Scientist: The target is the toxin CcdB from Alphaproteobacteria: MARFDVYRDPRGSENLLLDVQADLLDQFDTRVAVPLLPHQPATAPVKRLNPVFIIDERRYVMHTQLMLAVPAGVLKVRVANLALHRDEITAALDLLFQGF

The starting nanobody, numbered sequentially along its chain, is: QVQLVETGGGLVQPGGSLKLSCAASGSISSLYIMGWYRQAPGKQRELVATMDTFGNIASEDSVKGRFTISRDNAKNTVYLQMNSLKPEDTAVYYCNAMESASDPEEYWGQGTQVTVSS

Predicted complex (target, then binder):
């Protein structure tokens, strides 16, 4: 389990979960995750807050503002790692918490 | 402003091939996602294939194995090689681009007609 790993939603939806918790903090029973939702053409992602990624042949939007804690044990099926998008993910988190 | 210009559309018989090209111009440094959508009469615009700068592809299941997307990032140009064309592939094909992952504003070309008919 590593930062920026992407998991299938344990509830079986089409959404994915992006692990944004630092690896140093892996001793807890929970992980802080951000939902990735399939991109809907009619929905406009918010600049910097909601970056767009292609994962497993599909477009997803990172809904940073819907961040949640999940039990670590439910994160079972890893489908990708978004470390190549570290700067975009970090900028989205900074916007959420710092407001710039 | 990004401007997208499609070429390569036309009339082709079933089983034939076409290659579409789309060149981007204007005030741009690079494009994160480039690709193709299509719209048949009376239907909604649908994804055909898009590719990001890392080579990740999103594509419609009905075209997998028949259509191949490729890019020349130095020329800001995306291509769609369409093989084994069927009448149901008849549509206006639109070039699409997104400048960056963090700025998901999308740009659209004017479209090029592809007609697959005997």
């Amino acid at each position: 389990m590593a930062r920026f790993d992407v998991y299938r939603d344990p509830r079986g939806s089409e959404n994915l979960l992006l692990d944004v918790q630092a690896d140093l903090l892996d001793q807890f029973d929970t992980r802080v995750a951000v939902p990735l939702l399939p991109h809907q053409p009619a929905t406009a992602p918010v600049k910097r807050l909601n970056p767009v990624f292609i994962i497993d042949e599909r477009r997803y939007v990172m809904h940073t503002q819907l961040m949640l804690a999940v039990p670590a044990g439910v994160l079972k099926v890893r489908v990708a790692n978004l470390a190549l998008h570290r700067d975009e993910i970090t900028a989205a988190l900074d916007l959420l918490f710092q407001g710039f | 402003q990004v401007q997208l210009v499609e070429t390569g559309g036309g009339l082709v018989q079933p089983g034939g091939s076409l290659k579409l090209s789309c060149a981007a111009s204007g005030s741009i440094s690079s494009l994160y996602i480039m690709g193709w959508y299509r719209q048949a009469p009376g239907k909604q615009r649908e994804l055909v294939a898009t590719m990001d700068t890392f080579g990740n592809i999103a594509s419609e299941d009905s075209v997998k194995g028949r259509f191949t997307i490729s890019r020349d990032n130095a020329k800001n140009t995306v291509y769609l090689q369409m093989n084994s064309l069927k009448p149901e592939d008849t549509a206006v094909y639109y070039c699409n681009a997104m400048e960056s992952a963090s700025d998901p504003e999308e740009y659209w070309g004017q479209g090029t007609q592809v007609t697959v008919s005997s």

Colleague: All the structures and binding effects we discuss are computed, not measured.

Scientist: True or false: S102E, in the binder's CDR3, would boost affinity.

Colleague: False; predicted affinity goes down. Glutamate keeps serine's backbone hydrogen bond to target R48 and adds packing against that residue. But it also brings a negative charge near target E88, and repulsion probably outweighs the gain.

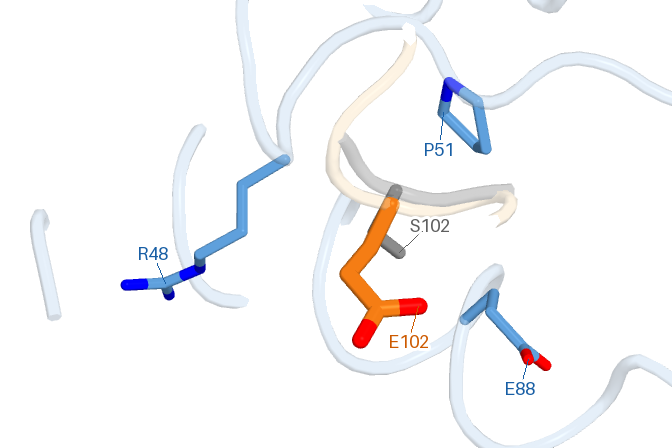
S102E beside target R48, P51 and E88, with the old side chain gray, the new one orange and target residues blue. Each close-up shows one of several predicted models, with close polar atoms joined by dashes; the text goes by what most predictions agree on, which may be fewer bonds.

Scientist: Is D103R, next along the loop, a mutation I'd regret ordering?

Colleague: Probably; predicted binding gets worse. Aspartate packs against target K47 and forms a salt bridge with it. Arginine, positive like the lysine, finds no lasting contact, which suggests the charge pairing matters.

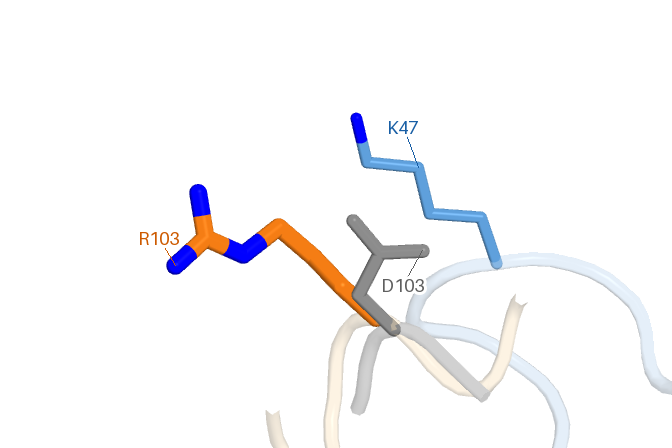
D103R with target K47.

Scientist: Does D52T, in CDR2, improve recognition of the target?

Colleague: No, predicted recognition worsens sharply. Aspartate rests against target I54, whereas with threonine the binder has no reliable docked position. That modest contact doesn't explain so large a loss.

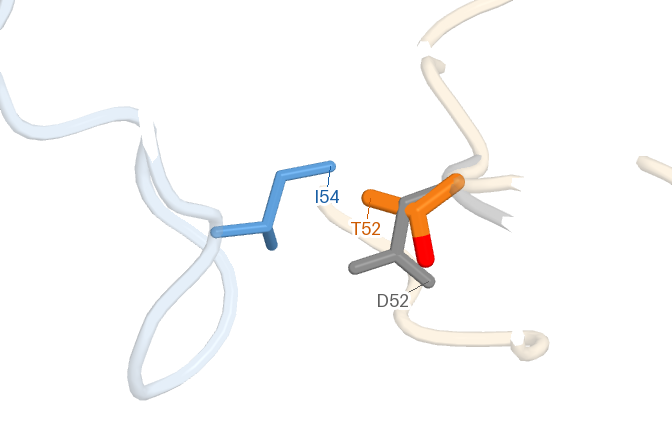
D52T overlaid on the parent's pose, with target I54.

Scientist: And D52Y: good idea or bad idea for binding?

Colleague: Bad idea; predicted binding drops steeply, and again the complex cannot be placed with confidence. Since small threonine and large tyrosine both fare badly beside target I54, bulk alone is an unlikely cause. Aspartate's particular shape or charge may support the loop.

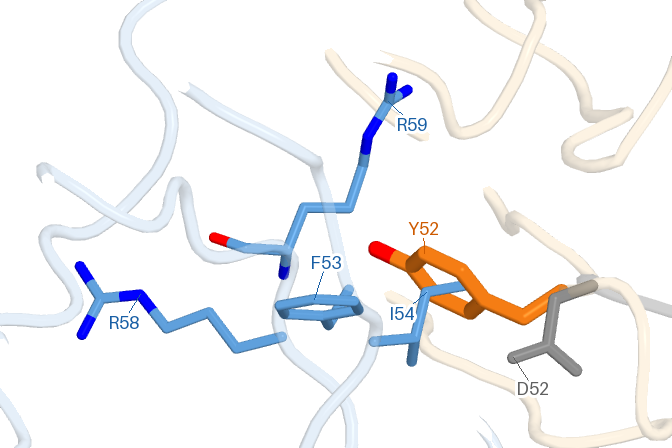
D52Y overlaid on the parent's pose, with target F53, I54, R58 and R59.

Scientist: True or false: A101Q, in CDR3, would raise affinity.

Colleague: False; computed affinity falls. Glutamine retains alanine's backbone pairing with target V52, adds hydrogen bonds to that backbone and to target H85, and touches target E88. However, binder Y32 loses its packing against H85, so the new contacts may come at a neighbor's expense.

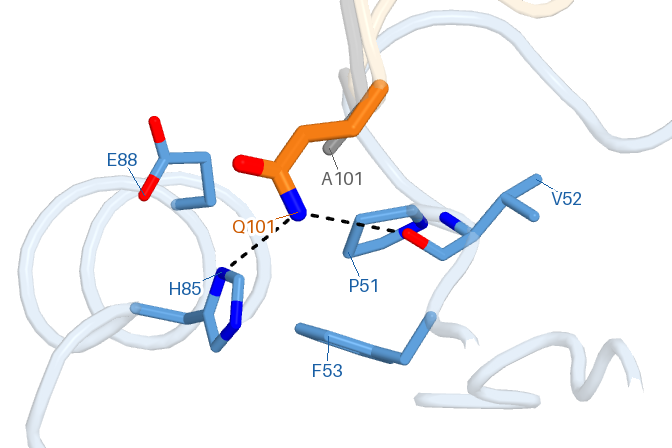
A101Q among target P51, V52, F53, H85 and E88.

Scientist: Would I regret ordering A58W, in CDR2?

Colleague: Very likely; predicted binding is far worse. Alanine nestles against target I54 and R58, but tryptophan leaves no trustworthy binding arrangement. Its double ring is probably too large for the space.

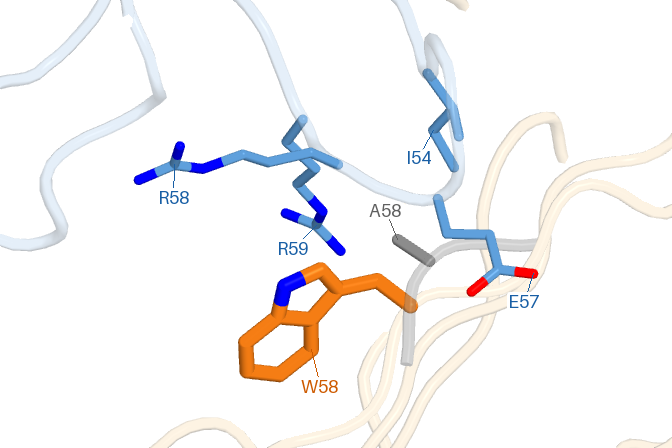
A58W overlaid on the parent's pose, with target I54, E57, R58 and R59.

Scientist: Does A101M, back in CDR3, confer better recognition?

Colleague: No, modelled recognition worsens. The backbone bond to target V52 survives, and methionine reaches target F53, H85 and E88. Yet binder Y32 again comes off H85. A polar and a hydrophobic replacement both have this effect, so length looks like the problem.

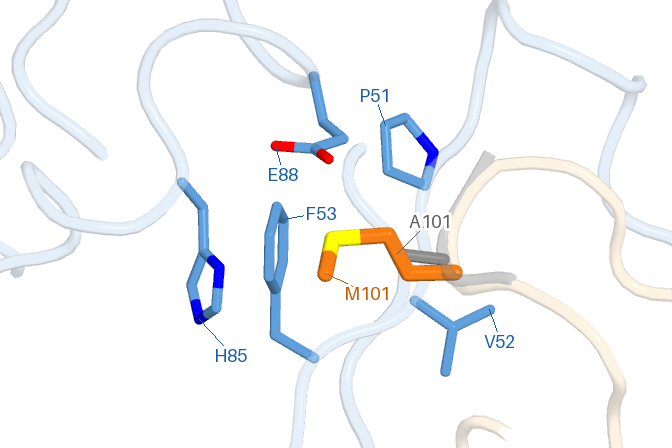
A101M among target P51, V52, F53, H85 and E88.

Scientist: What about I33V in CDR1, good idea or bad?

Colleague: Bad idea; predicted binding drops. Isoleucine packs against target I54, while valine, one carbon smaller, only grazes it. That hydrophobic contact seems to need the extra reach.

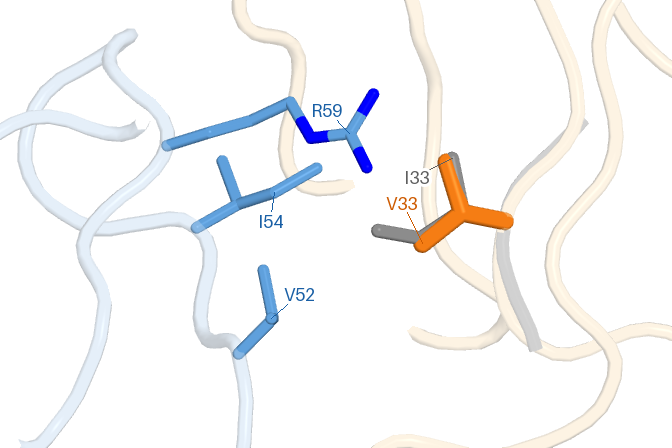
I33V with target V52, I54 and R59.

Scientist: True or false: A58V, in CDR2, would boost affinity.

Colleague: True, predicted affinity goes up. Valine keeps alanine's contacts with target I54 and R58 and extends to target E57, although the binder's framework Y37 loses its hydrogen bond to target R59. A small branched side chain plausibly fills space that tryptophan overfills. This variant becomes the parent.

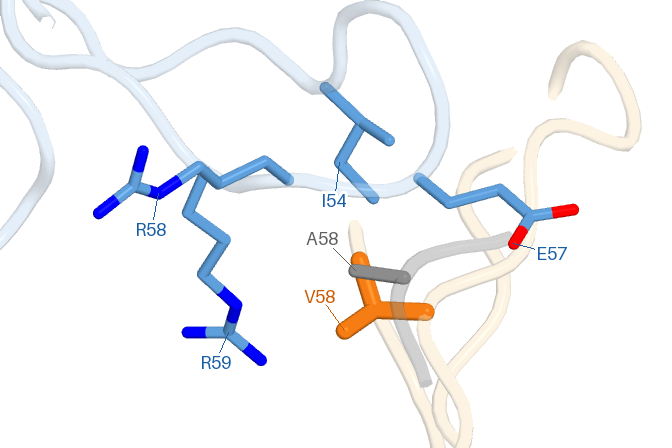
A58V with target I54, E57, R58 and R59.

Scientist: Is F54L, in the same loop, something I'd regret?

Colleague: Not really; predicted binding is about the same. Phenylalanine lies against target L84 and H85, and leucine holds on to L84 only. The ring's contact with H85 appears dispensable, but with nothing gained, the parent keeps F54.

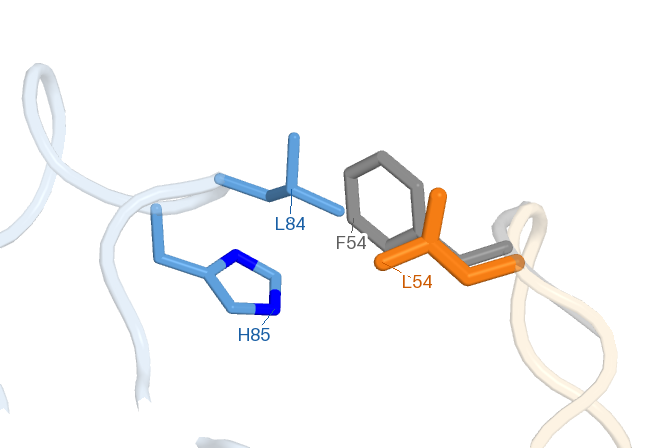
F54L with target L84 and H85.

Scientist: Does E99K, in CDR3, improve recognition?

Colleague: Yes, predicted recognition improves. Neither glutamate nor lysine touches the target consistently, though binder P104 now packs against target K47. The charge reversal might alter the loop's shape or the overall electrostatics, but the contacts leave the cause open. K99 joins V58 in the parent.

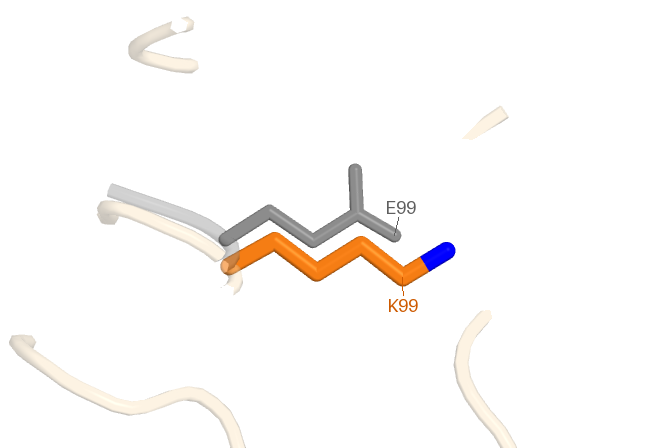
E99K, with no target residue close enough to be drawn.

Scientist: V58A, restoring alanine in CDR2: good idea or bad idea?

Colleague: Bad idea; computed binding drops. Alanine still meets target I54 and R58 but no longer reaches E57. Binder E106 picks up a salt bridge to target R59, apparently too little to compensate. Valine stays, now favored with either residue at position 99.

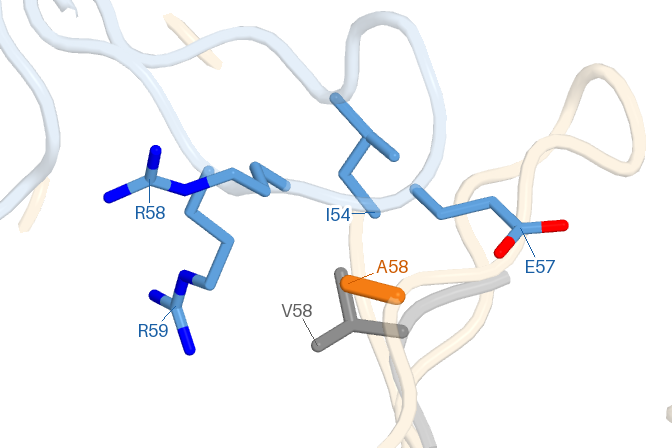
V58A with target I54, E57, R58 and R59.

Scientist: True or false: Y32F, in CDR1, would increase affinity.

Colleague: False; predicted affinity plunges. Phenylalanine still packs against target H85, but without tyrosine's hydroxyl it cannot hydrogen-bond to the backbone of target V52. As that group is the only chemical difference, the bond looks like an important anchor.

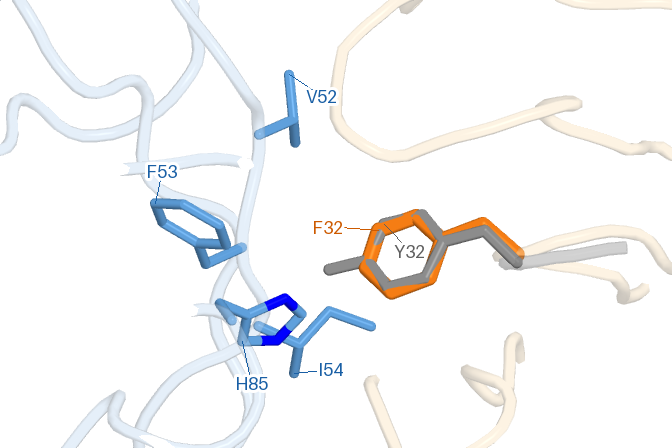
Y32F with target V52, F53, I54 and H85.

Scientist: Binding-wise, would I regret S102W in CDR3?

Colleague: Very likely; modelled binding gets much worse. The backbone bond to target R48 persists, and tryptophan adds packing on target E88 and A91. Those contacts don't explain the loss. Given the glutamate result, larger side chains may simply sit poorly beside E88.

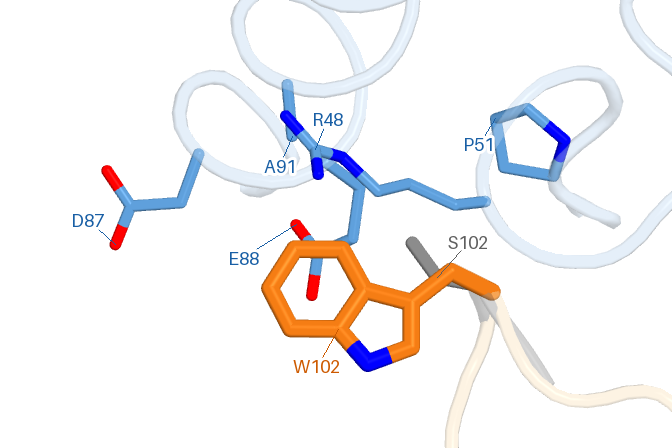
S102W with target R48, P51, D87, E88 and A91.

Scientist: Does T50E, in CDR2, confer improved recognition?

Colleague: Yes, it is predicted to. Threonine hardly reaches target R59, whereas glutamate forms a salt bridge with it and packs against both R59 and target I54. Binder E106 also pairs with R59, while binder I33 loses contact with it. A long acidic side chain seems well matched to this arginine, and E50 goes into the parent.

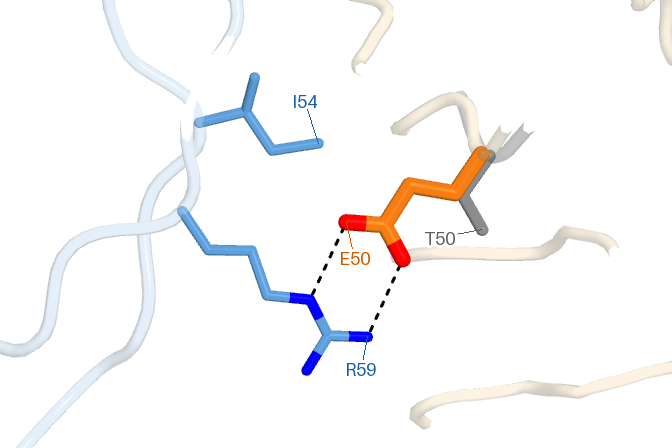
T50E with target I54 and R59.

Scientist: Y32D, in CDR1: good or bad for binding?

Colleague: Bad; predicted binding drops. Tyrosine hydrogen-bonds to the backbone of target V52 and packs against V52 and H85, but aspartate only brushes V52. Other contacts shift too: binder A101 gains target F53, binder P104 trades target K47 for V52, and binder E50 leaves target I54. Like phenylalanine, aspartate lacks the backbone bond, so a polar group probably helps only if it can reach.

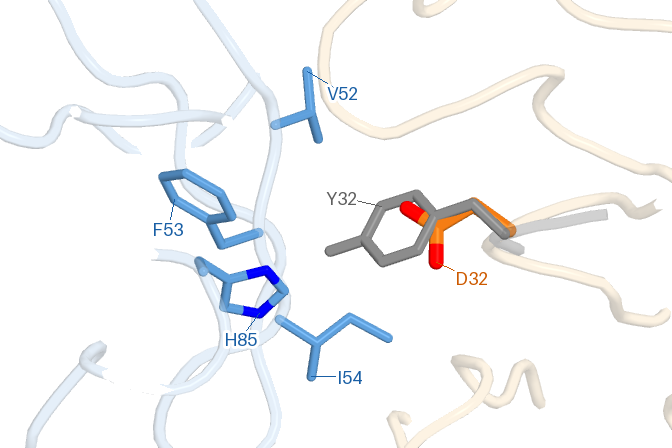
Y32D with target V52, F53, I54 and H85.

Scientist: True or false: E50D, in CDR2, would boost affinity.

Colleague: False; computed affinity goes down. Aspartate preserves the salt bridge to target R59 but gives up glutamate's packing against R59 and I54. The charge is unchanged, so the extra methylene appears to matter.

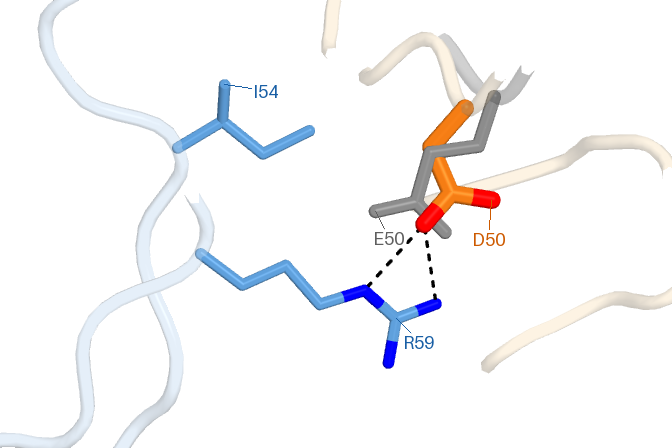
E50D with target I54 and R59.

Scientist: Would I regret S102W in CDR3 now that the parent carries E50?

Colleague: Probably; predicted binding gets worse in this round too. Tryptophan keeps the backbone bond to target R48 and spreads across target D87, E88 and A91. Covering more surface again brings no benefit, perhaps because a bulky ring suits that acidic patch poorly. Serine stays.

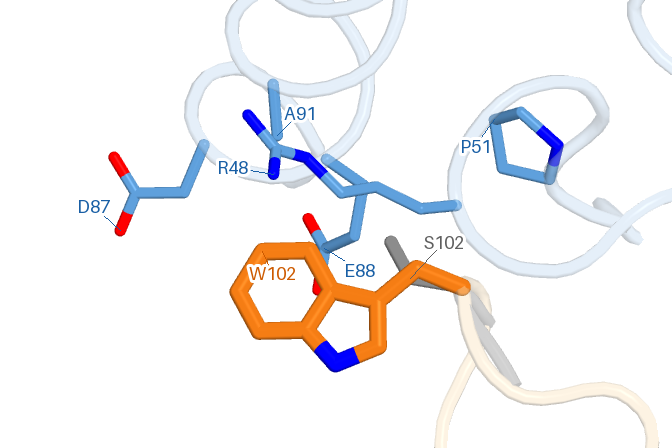
S102W on the E50 parent, with target R48, P51, D87, E88 and A91.

Scientist: Which design comes out best overall?

Colleague: The one carrying A58V, E99K and T50E. It is predicted to bind far better than the starting nanobody, with a confidently modelled interface: QVQLVETGGGLVQPGGSLKLSCAASGSISSLYIMGWYRQAPGKQRELVAEMDTFGNIVSEDSVKGRFTISRDNAKNTVYLQMNSLKPEDTAVYYCNAMKSASDPEEYWGQGTQVTVSS

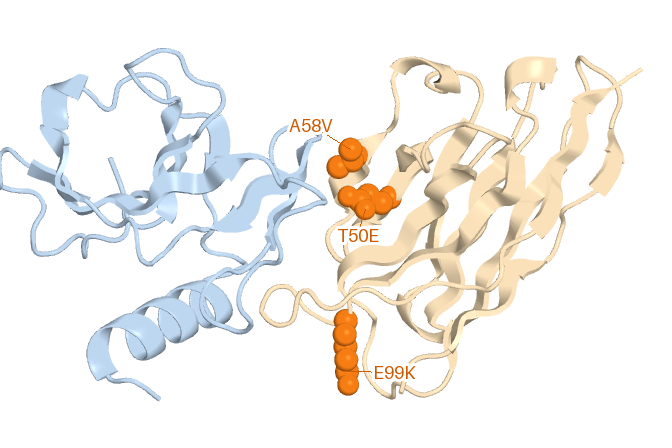
The whole final complex, with the target pale blue, the binder pale orange and side chains that differ from the start as orange spheres.

Scientist: So what does this target want from a binder?

Colleague: The predictions favor close packing around target I54, with isoleucine at binder position 33, valine at 58 and aspartate kept at 52. They favor tyrosine at 32, whose hydroxyl reaches the backbone of target V52, and small residues at 101 and 102, where the binder's backbone pairs with target V52 and R48.

They also favor acids facing the target's basic residues: glutamate at 50 for R59, and aspartate at 103 for K47. Lysine is preferred to glutamate at 99, for unclear reasons, and either phenylalanine or leucine serves at 54, against target L84.

The changes they discourage are shortening 33 or 50, replacing Y32 or D52, reversing the charge at 103, putting tryptophan at 58, and enlarging 101 or 102, even when that adds contacts.